The target is thioredoxin from Paenibacillus.

Target sequence: MAIQHATDSTFQGLLQIEGVAVVNFWAAWCGPCKMFAPVLEEFEREANDSIRVIKVNVDENPITSDKFQIMSIPTTIIFKDGKLIYKEPGILPKSVLAQLTASEWNGKWWVSL

Starting nanobody, numbered sequentially along the chain: EVQLVESGGGLVQPGGSLRLSCTTSTSLSGFSEMGWYRQAPGKQRELVASISRSGSTTYADSMKGRFTISRDNARNTVFLEMNNLTTEDTAVYYCNAETLTPSLEYELYWGQGTQVTVSS

In silico complex, binder last:
């Protein structure tokens, strides 16, 4: 499945999956976002069909960005079965993305460990 | 468990009208936002209209003036009034609700959809 580029009108529909949505908030002026992009592409290439990778350009999609209180970019939000389970700014290694999207994660456990 | 049940879809001629209903299993006051989305074959699911807890409404540009979202808190029901329908309005219409707290506790709910077919 290819990386999906959401708009304010399509974002909610893209969260409708049986599985995990990995959402990357980014902008063209953001140097660290450019560094993170190839990590996301490789992660998506290796991900199974239960994982959807979504990108939201914050300059083009202010409603979605404001709703989730995006204060810095890149920021990663992970939804599992429609529930927000992770939100952190910064670049993540592919291995951390794999861990956060594993079927046993529910967000609560990663925070405790 | 939150459940959303849509009704009111069906076959209608161009220029016709339909009213969709979405009844929830819980009080509407528990949701920060409710809305209607639609998905035509081969297309992404897209916003049609939404209504906030305070009653503020948002409409997709192509629906402006033809569609009206409203709600009845006493009946736990959200409505979509659709007028002057065209074949481009043919889609499955989904009810949507979300809860979002200031601490970003977020949950998203969908109904199973109701088919609207506009055909002569």
């Amino acid at each position: 499945m290819a990386i999906q580029h959401a708009t304010d009108s399509t974002f909610q529909g893209l969260l409708q999956i049986e599985g995990v949505a990995v959402v990357n908030f980014w902008a063209a002026w953001c140097g660290p976002c450019k560094m993170f992009a190839p990590v996301l592409e490789e992660f998506e290439r290796e991900a199974n069909d239960s994982i959807r990778v979504i990108k939201v350009n914050v300059d083009e999609n202010p409603i979605t960005s404001d709703k989730f209180q995006i204060m810095s970019i890149p920021t990663t939000i992970i939804f599992k079965d429609g529930k927000l389970i992770y939100k952190e700014p910064g670049i993540l290694p592919k291995s951390v993305l794999a861990q956060l999207t594993a079927s046993e994660w529910n967000g609560k456990w990663w925070v405790s460990l | 468990e939150v459940q959303l049940v849509e009704s009111g879809g069906g076959l209608v001629q161009p220029g016709g009208s339909l009213r969709l209903s979405c009844t929830t299993s819980t009080s509407l006051s528990g949701f920060s936002e409710m809305g209607w989305y639609r998905q035509a074959p081969g297309k992404q699911r897209e916003l049609v209209a939404s209504i906030s807890r305070s009653g503020s409404t948002t409409y997709a540009d192509s629906m402006k003036g033809r569609f009206t979202i409203s709600r009845d808190n006493a009946r736990n029901t959200v409505f979509l009034e659709m007028n002057n329908l065209t074949t481009e309005d043919t889609a499955v219409y989904y009810c949507n609700a979300e809860t979002l707290t200031p601490s970003l506790e977020y949950e998203l709910y969908w109904g199973q959809g109701t088919q609207v077919t506009v055909s002569s």

Nothing here was measured in an experiment; the structures and the effects on binding are all computational predictions.

The first candidate carries L100Y in the nanobody's CDR3 loop, where leucine rests against K67 of the target. The predicted effect is strongly negative. The tyrosine variant cannot be placed reliably on the target, so there are no new contacts to examine, but a broad, rigid ring may fit poorly in the space that leucine occupies. The starting design remains the parent.

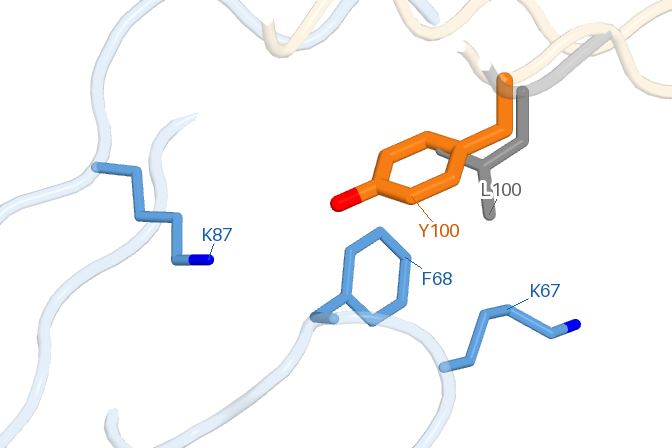
L100Y beside target K67, F68 and K87, with the old side chain in gray, the new one in orange and target residues in blue. Only one of the repeated predictions is pictured each time, with dashes for its possible hydrogen bonds; some don't hold up in repeat predictions, and the text doesn't count them.

L108V shortens a CDR3 leucine that lies against target L15 and G82 and forms a main-chain hydrogen bond with G82. This candidate ranks far lower than the parent. Valine only grazes target Q12 and G82, and the main-chain bond is gone. Binder R45 also loses its contact with target Q16, and binder P102 its backbone hydrogen bond to target Q69. Valine is probably too short to reach L15 and hold this part of the loop in place.

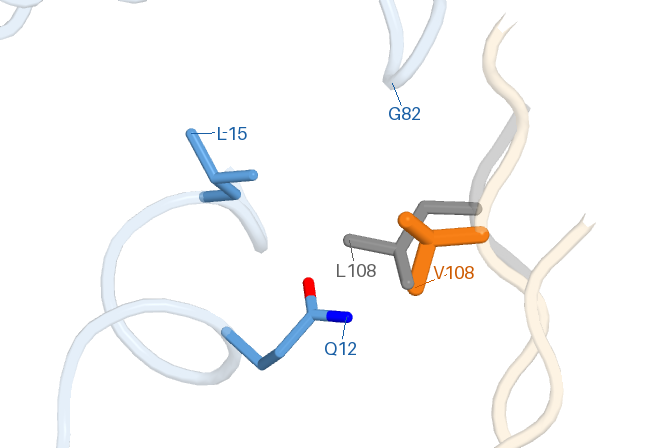
L108V with target Q12, L15 and G82.

T99D puts a negative charge at a CDR3 position whose threonine makes no lasting contact with the target. The substitution is predicted to be harmless, though it brings no gain and is not kept. Aspartate does not engage the target either, which is the likely reason for the indifference.

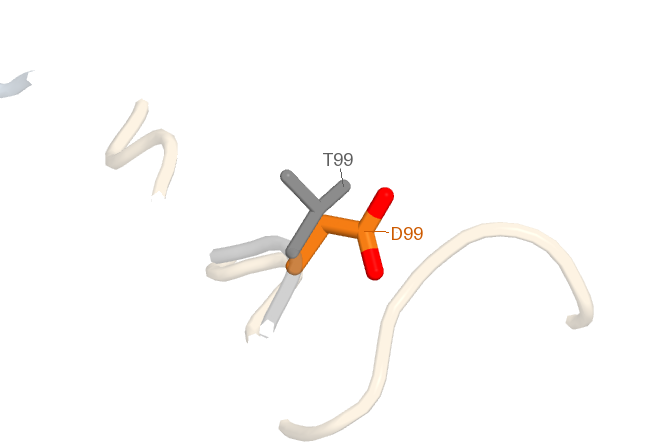
T99D, with no target residue near enough to show.

L108F replaces the leucine against target L15 and G82 with an aromatic residue. The candidate is predicted to bind more tightly. Phenylalanine touches both residues and extends to target Q16, while binder R45 now hydrogen-bonds to Q16 and binder Y106 reaches target K67. The main-chain bonds from position 108 to target G82 and from Y106 to target L84 are lost, so the larger nonpolar surface appears to more than compensate. L108F joins the parent.

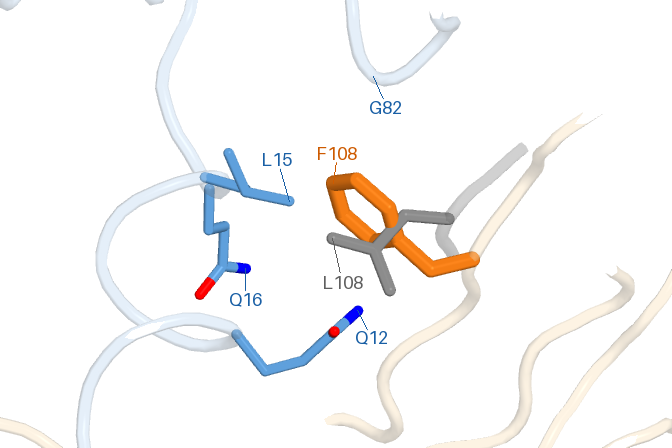
L108F among target Q12, L15, Q16 and G82.

E105D removes a methylene group from a CDR3 glutamate that has no persistent partner on the target. The predicted effect is positive. Aspartate has no such partner either, but its neighbors change: binder Y106 settles against target L84 and recovers its main-chain bond there, and binder F108 gains the main-chain bond to target G82. The hydrogen bond from binder R45 to target Q16 disappears. The benefit seems indirect, perhaps because aspartate favors a loop shape that pairs better with the target backbone. The parent is now E105D/L108F.

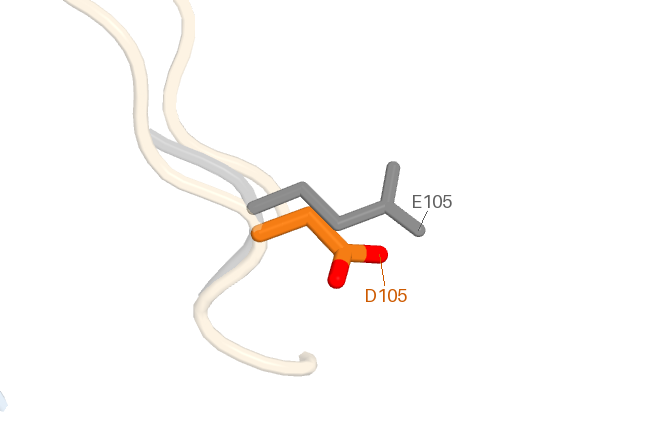
E105D, with no target residue close enough to be drawn.

P102R exchanges a CDR3 proline, whose backbone hydrogen-bonds to target Q69, for a long, positively charged residue. The ranking hardly moves, and proline stays. Arginine makes the same backbone bond, which suggests that the interaction depends little on which of these side chains is present. In the binder framework, Q44 trades a contact with target T10 for a hydrogen bond to target Q4.

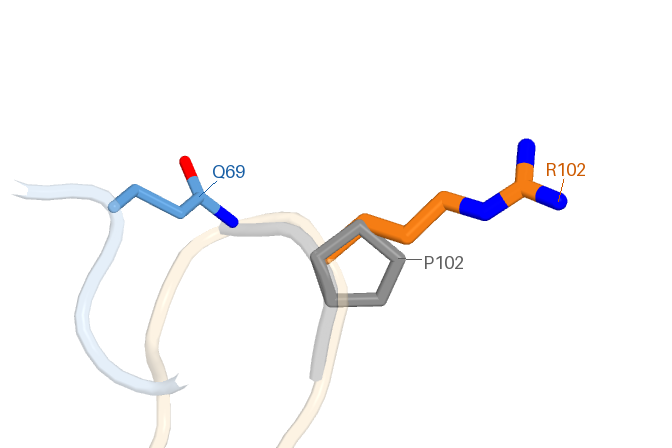
P102R next to target Q69.

F108N places a small amide where the binder's phenylalanine covers target L15 and bonds through its backbone to G82. This is expected to hurt badly. Asparagine gives up those interactions and hydrogen-bonds to target Q12 instead. Binder N96 also bonds to Q12 and binder Y106 picks up L15, while binder W110 loses a hydrogen bond to target Q16. The new polar contacts seem a poor exchange for a nonpolar side chain seated on L15.

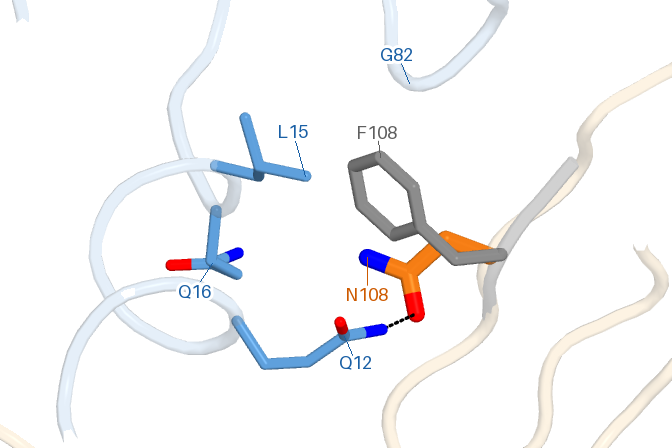
F108N with target Q12, L15, Q16 and G82.

E98Y removes the charge from a CDR3 glutamate that forms a salt bridge with target K67 and a hydrogen bond with target Q12. The candidate is predicted to bind much more weakly, and no dependable binding arrangement emerges for it. Loss of the charge pair is a plausible cause, although the bulk of the ring could also contribute, and this substitution alone cannot separate the two.

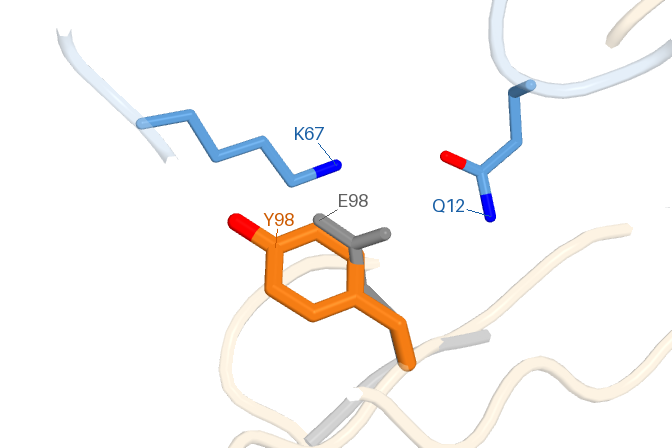
E98Y overlaid on the parent's pose, with target Q12 and K67.

F108L restores the original leucine, now alongside D105, in place of the ring that contacts target L15 and G82. It ranks far below the parent. Leucine keeps the L15 contact and the main-chain bond to G82, but no longer fits closely against that glycine, and binder N96 and Y106 lose contacts with target Q12 and K67, respectively. The backbone bond is apparently not enough, and phenylalanine probably fills the site more completely.

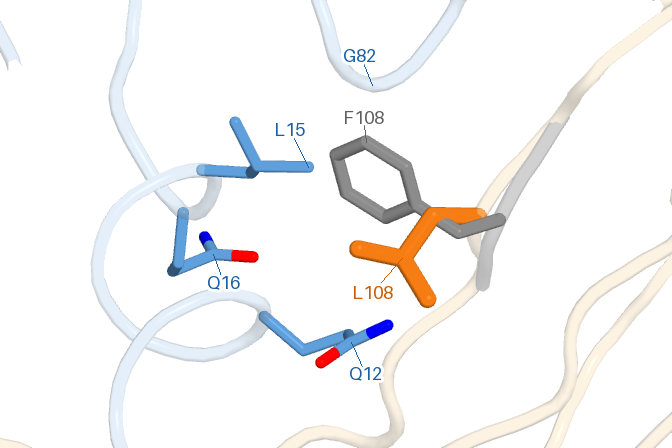
F108L beside target Q12, L15, Q16 and G82.

L100M swaps the binder's branched leucine, which leans on target K67, for a longer, unbranched side chain. The substitution is predicted to be helpful. Methionine retains K67 and also reaches target F68, with no contacts changing elsewhere. Its flexibility likely lets it lie along the hydrocarbon part of the lysine and meet the aromatic ring, a favorable partner for a thioether. The parent becomes L100M/E105D/L108F.

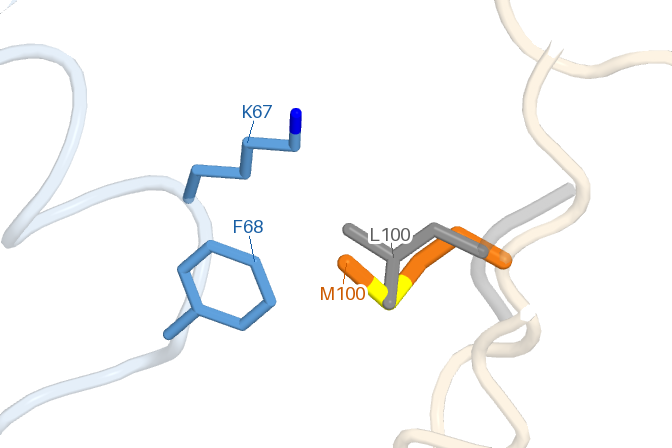
L100M with target K67 and F68.

F108N is tried on this new parent, again replacing the residue that contacts target L15 and G82. The predicted effect is large and negative. This time the nanobody has no well-defined position on the target. Methionine at 100 does not appear to relieve the need for a substantial nonpolar group at 108.

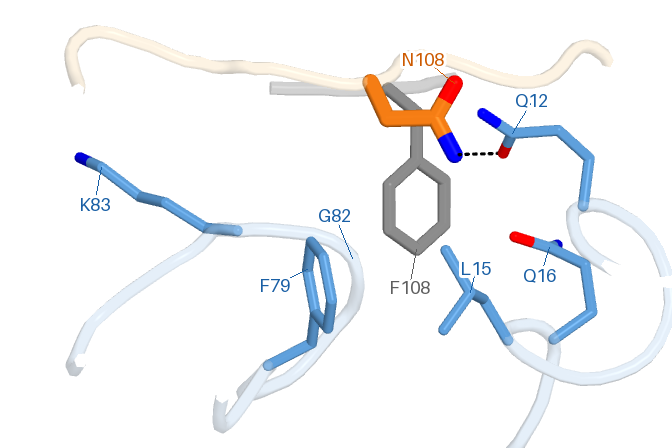
F108N surrounded by target Q12, L15, Q16, F79, G82 and K83.

F108L is likewise repeated with M100 present, removing the ring from target L15 and G82. Much weaker binding is predicted. Leucine touches target Q12 and L15 and holds the main-chain bond, but again lacks the snug fit against G82. Among other losses, binder Y106 no longer hydrogen-bonds to Q12. The preference for phenylalanine thus holds in each background tested, possibly because the ring also helps position neighboring side chains.

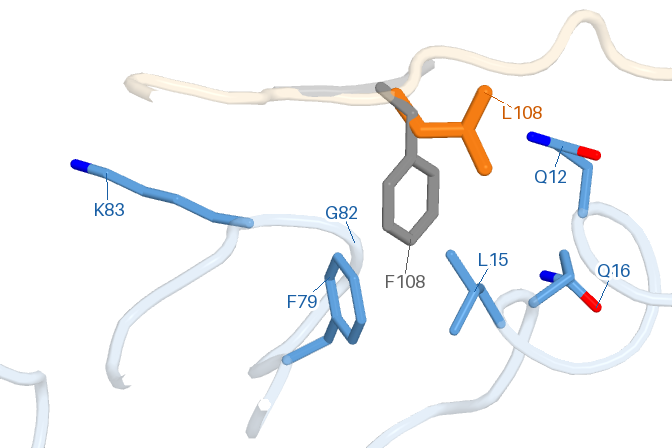
F108L with target Q12, L15, Q16, F79, G82 and K83.

M100Y puts an aromatic ring where the binder's methionine spans target K67 and F68. The candidate ranks lower. Tyrosine finds no stable contact with the target, and binder L104 and Y106 slip away from target Q69 and K67, respectively. Taken with L100Y, this suggests that the advantage of methionine comes from its pliable shape, which a larger but stiffer side chain cannot reproduce.

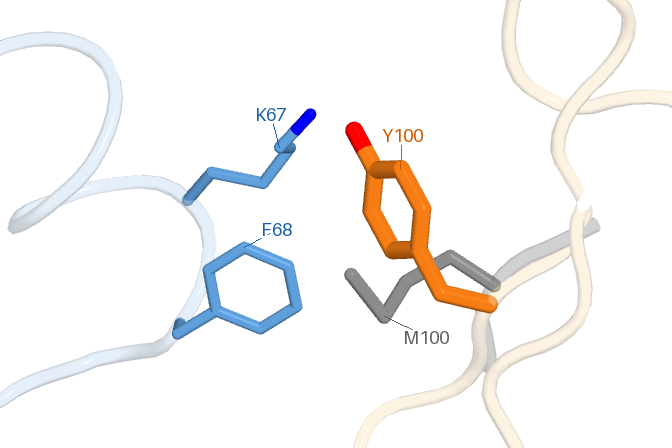
M100Y near target K67 and F68.

P102G replaces the most constrained residue with the most flexible, at a CDR3 position that in this parent only brushes target Q69. The predicted effect is neutral, and the parent is retained. Glycine makes no sustained contact. Binder M100 and Y106 lose touch with target K67, as does binder L104 with Q69, so these particular contacts seem to carry little weight.

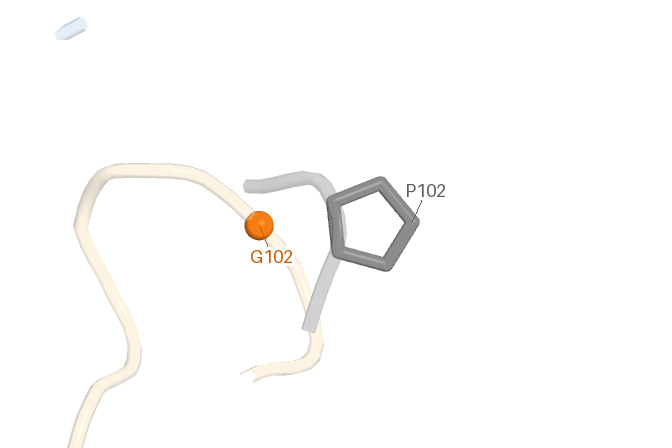
P102G, with no target residue within drawing range.

Y106F removes only the hydroxyl group of a CDR3 tyrosine. That tyrosine hydrogen-bonds to target Q12, nestles against target K67, F68, F79 and L84, and pairs its backbone with that of L84. The substitution is predicted to be very harmful. Phenylalanine preserves the backbone bond and most of the nonpolar contacts, exchanging K67 for target L15, but loses the bond to Q12. Binder N96 and E98 now bond to Q12 without making up the loss. The hydroxyl probably matters because it ties a well-seated ring to a polar partner in a specific geometry.

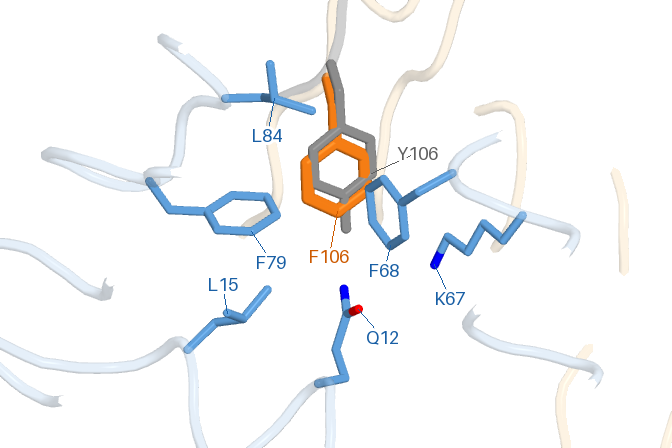
Y106F among target Q12, L15, K67, F68, F79 and L84.

Y106I replaces both the hydroxyl that binds target Q12 and the ring that lies on target F68, F79 and L84 with a branched aliphatic group. It is expected to hurt severely. No reliable model of the complex results, so contacts cannot be compared. Hydrophobicity alone seems insufficient here, since isoleucine offers neither a flat face nor a polar tip.

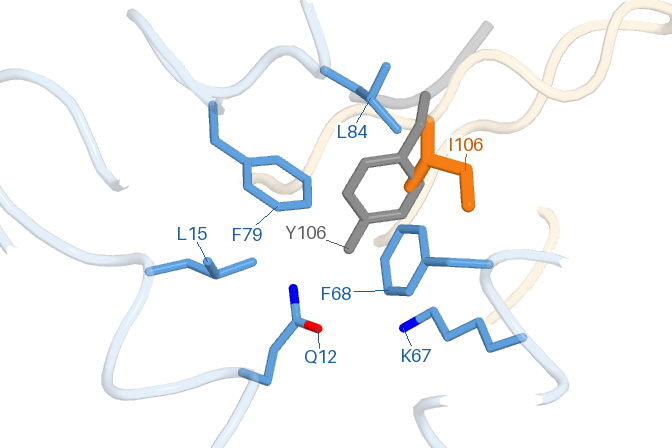
Y106I superimposed on the parent's pose, with target Q12, L15, K67, F68, F79 and L84.

L104R introduces a positive charge at a CDR3 leucine that contacts target F68, Q69 and K87. This candidate ranks about level with the parent and is not adopted. Arginine stays against Q69 and adds a hydrogen bond to it, but leaves F68 and brings its charge near the similarly charged K87. The gain and the costs may roughly cancel.

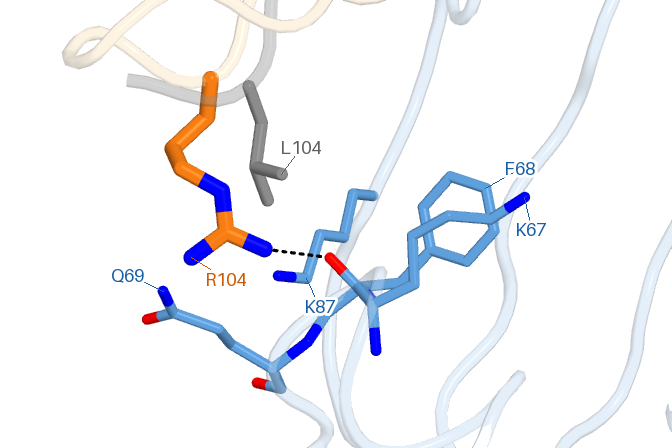
L104R with target K67, F68, Q69 and K87.

P102F sets a large nonpolar ring in place of the binder proline that skims target Q69. Predicted binding is essentially unchanged, and proline is kept. Phenylalanine finds no lasting partner, and contacts such as that of binder E46 with target T10 lapse without evident cost. Added hydrophobic surface presumably offers little when it has nothing to rest on.

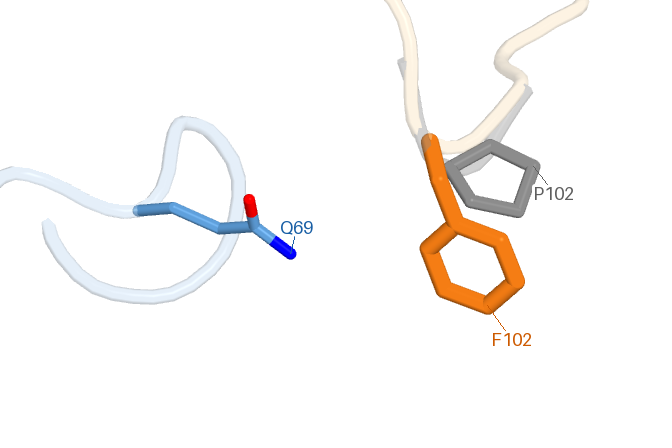
P102F beside target Q69.

The best design is L100M/E105D/L108F, which ranks far higher than the starting nanobody and has a confidently predicted interface.

Final sequence: EVQLVESGGGLVQPGGSLRLSCTTSTSLSGFSEMGWYRQAPGKQRELVASISRSGSTTYADSMKGRFTISRDNARNTVFLEMNNLTTEDTAVYYCNAETMTPSLDYEFYWGQGTQVTVSS

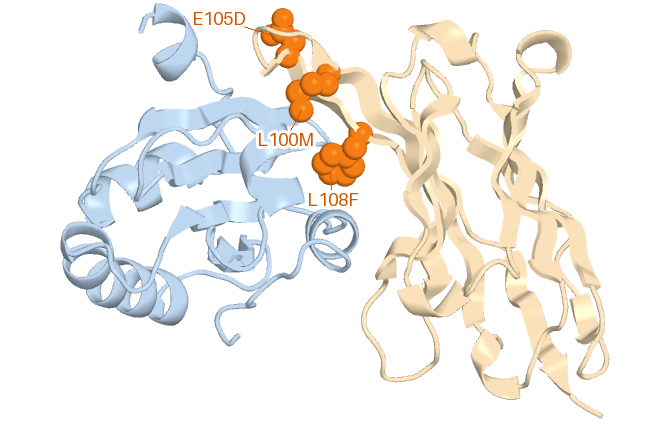
The final complex, with the target in pale blue, the nanobody in pale orange and the side chains that differ from the start as orange spheres.

Against this thioredoxin, the predictions favor a CDR3 anchored by aromatic residues at binder positions 106 and 108, with its backbone bonded to target L84 and G82. Position 106 calls for tyrosine, whose ring covers target F68, F79 and L84 while its hydroxyl meets Q12. Position 108 does best with phenylalanine against target L15 and G82. On the target helix bearing K67 and F68, the preferred partners are a glutamate at binder position 98, which pairs with the lysine, and a flexible methionine at 100, which touches both residues. Framework residues of the binder, including Y37, R45, L47 and W110, meet the target between S9 and Q16, but their preferences are untested.

The predictions argue against shrinking position 108 or making it polar, against removing the hydroxyl or ring at 106, and against tyrosine at 98 or 100. Binder positions 99, 102 and 104 tolerate the substitutions tried without benefiting from them. At 105, aspartate is favored over glutamate even though neither holds on to the target, probably because it helps the loop present the anchors beside it.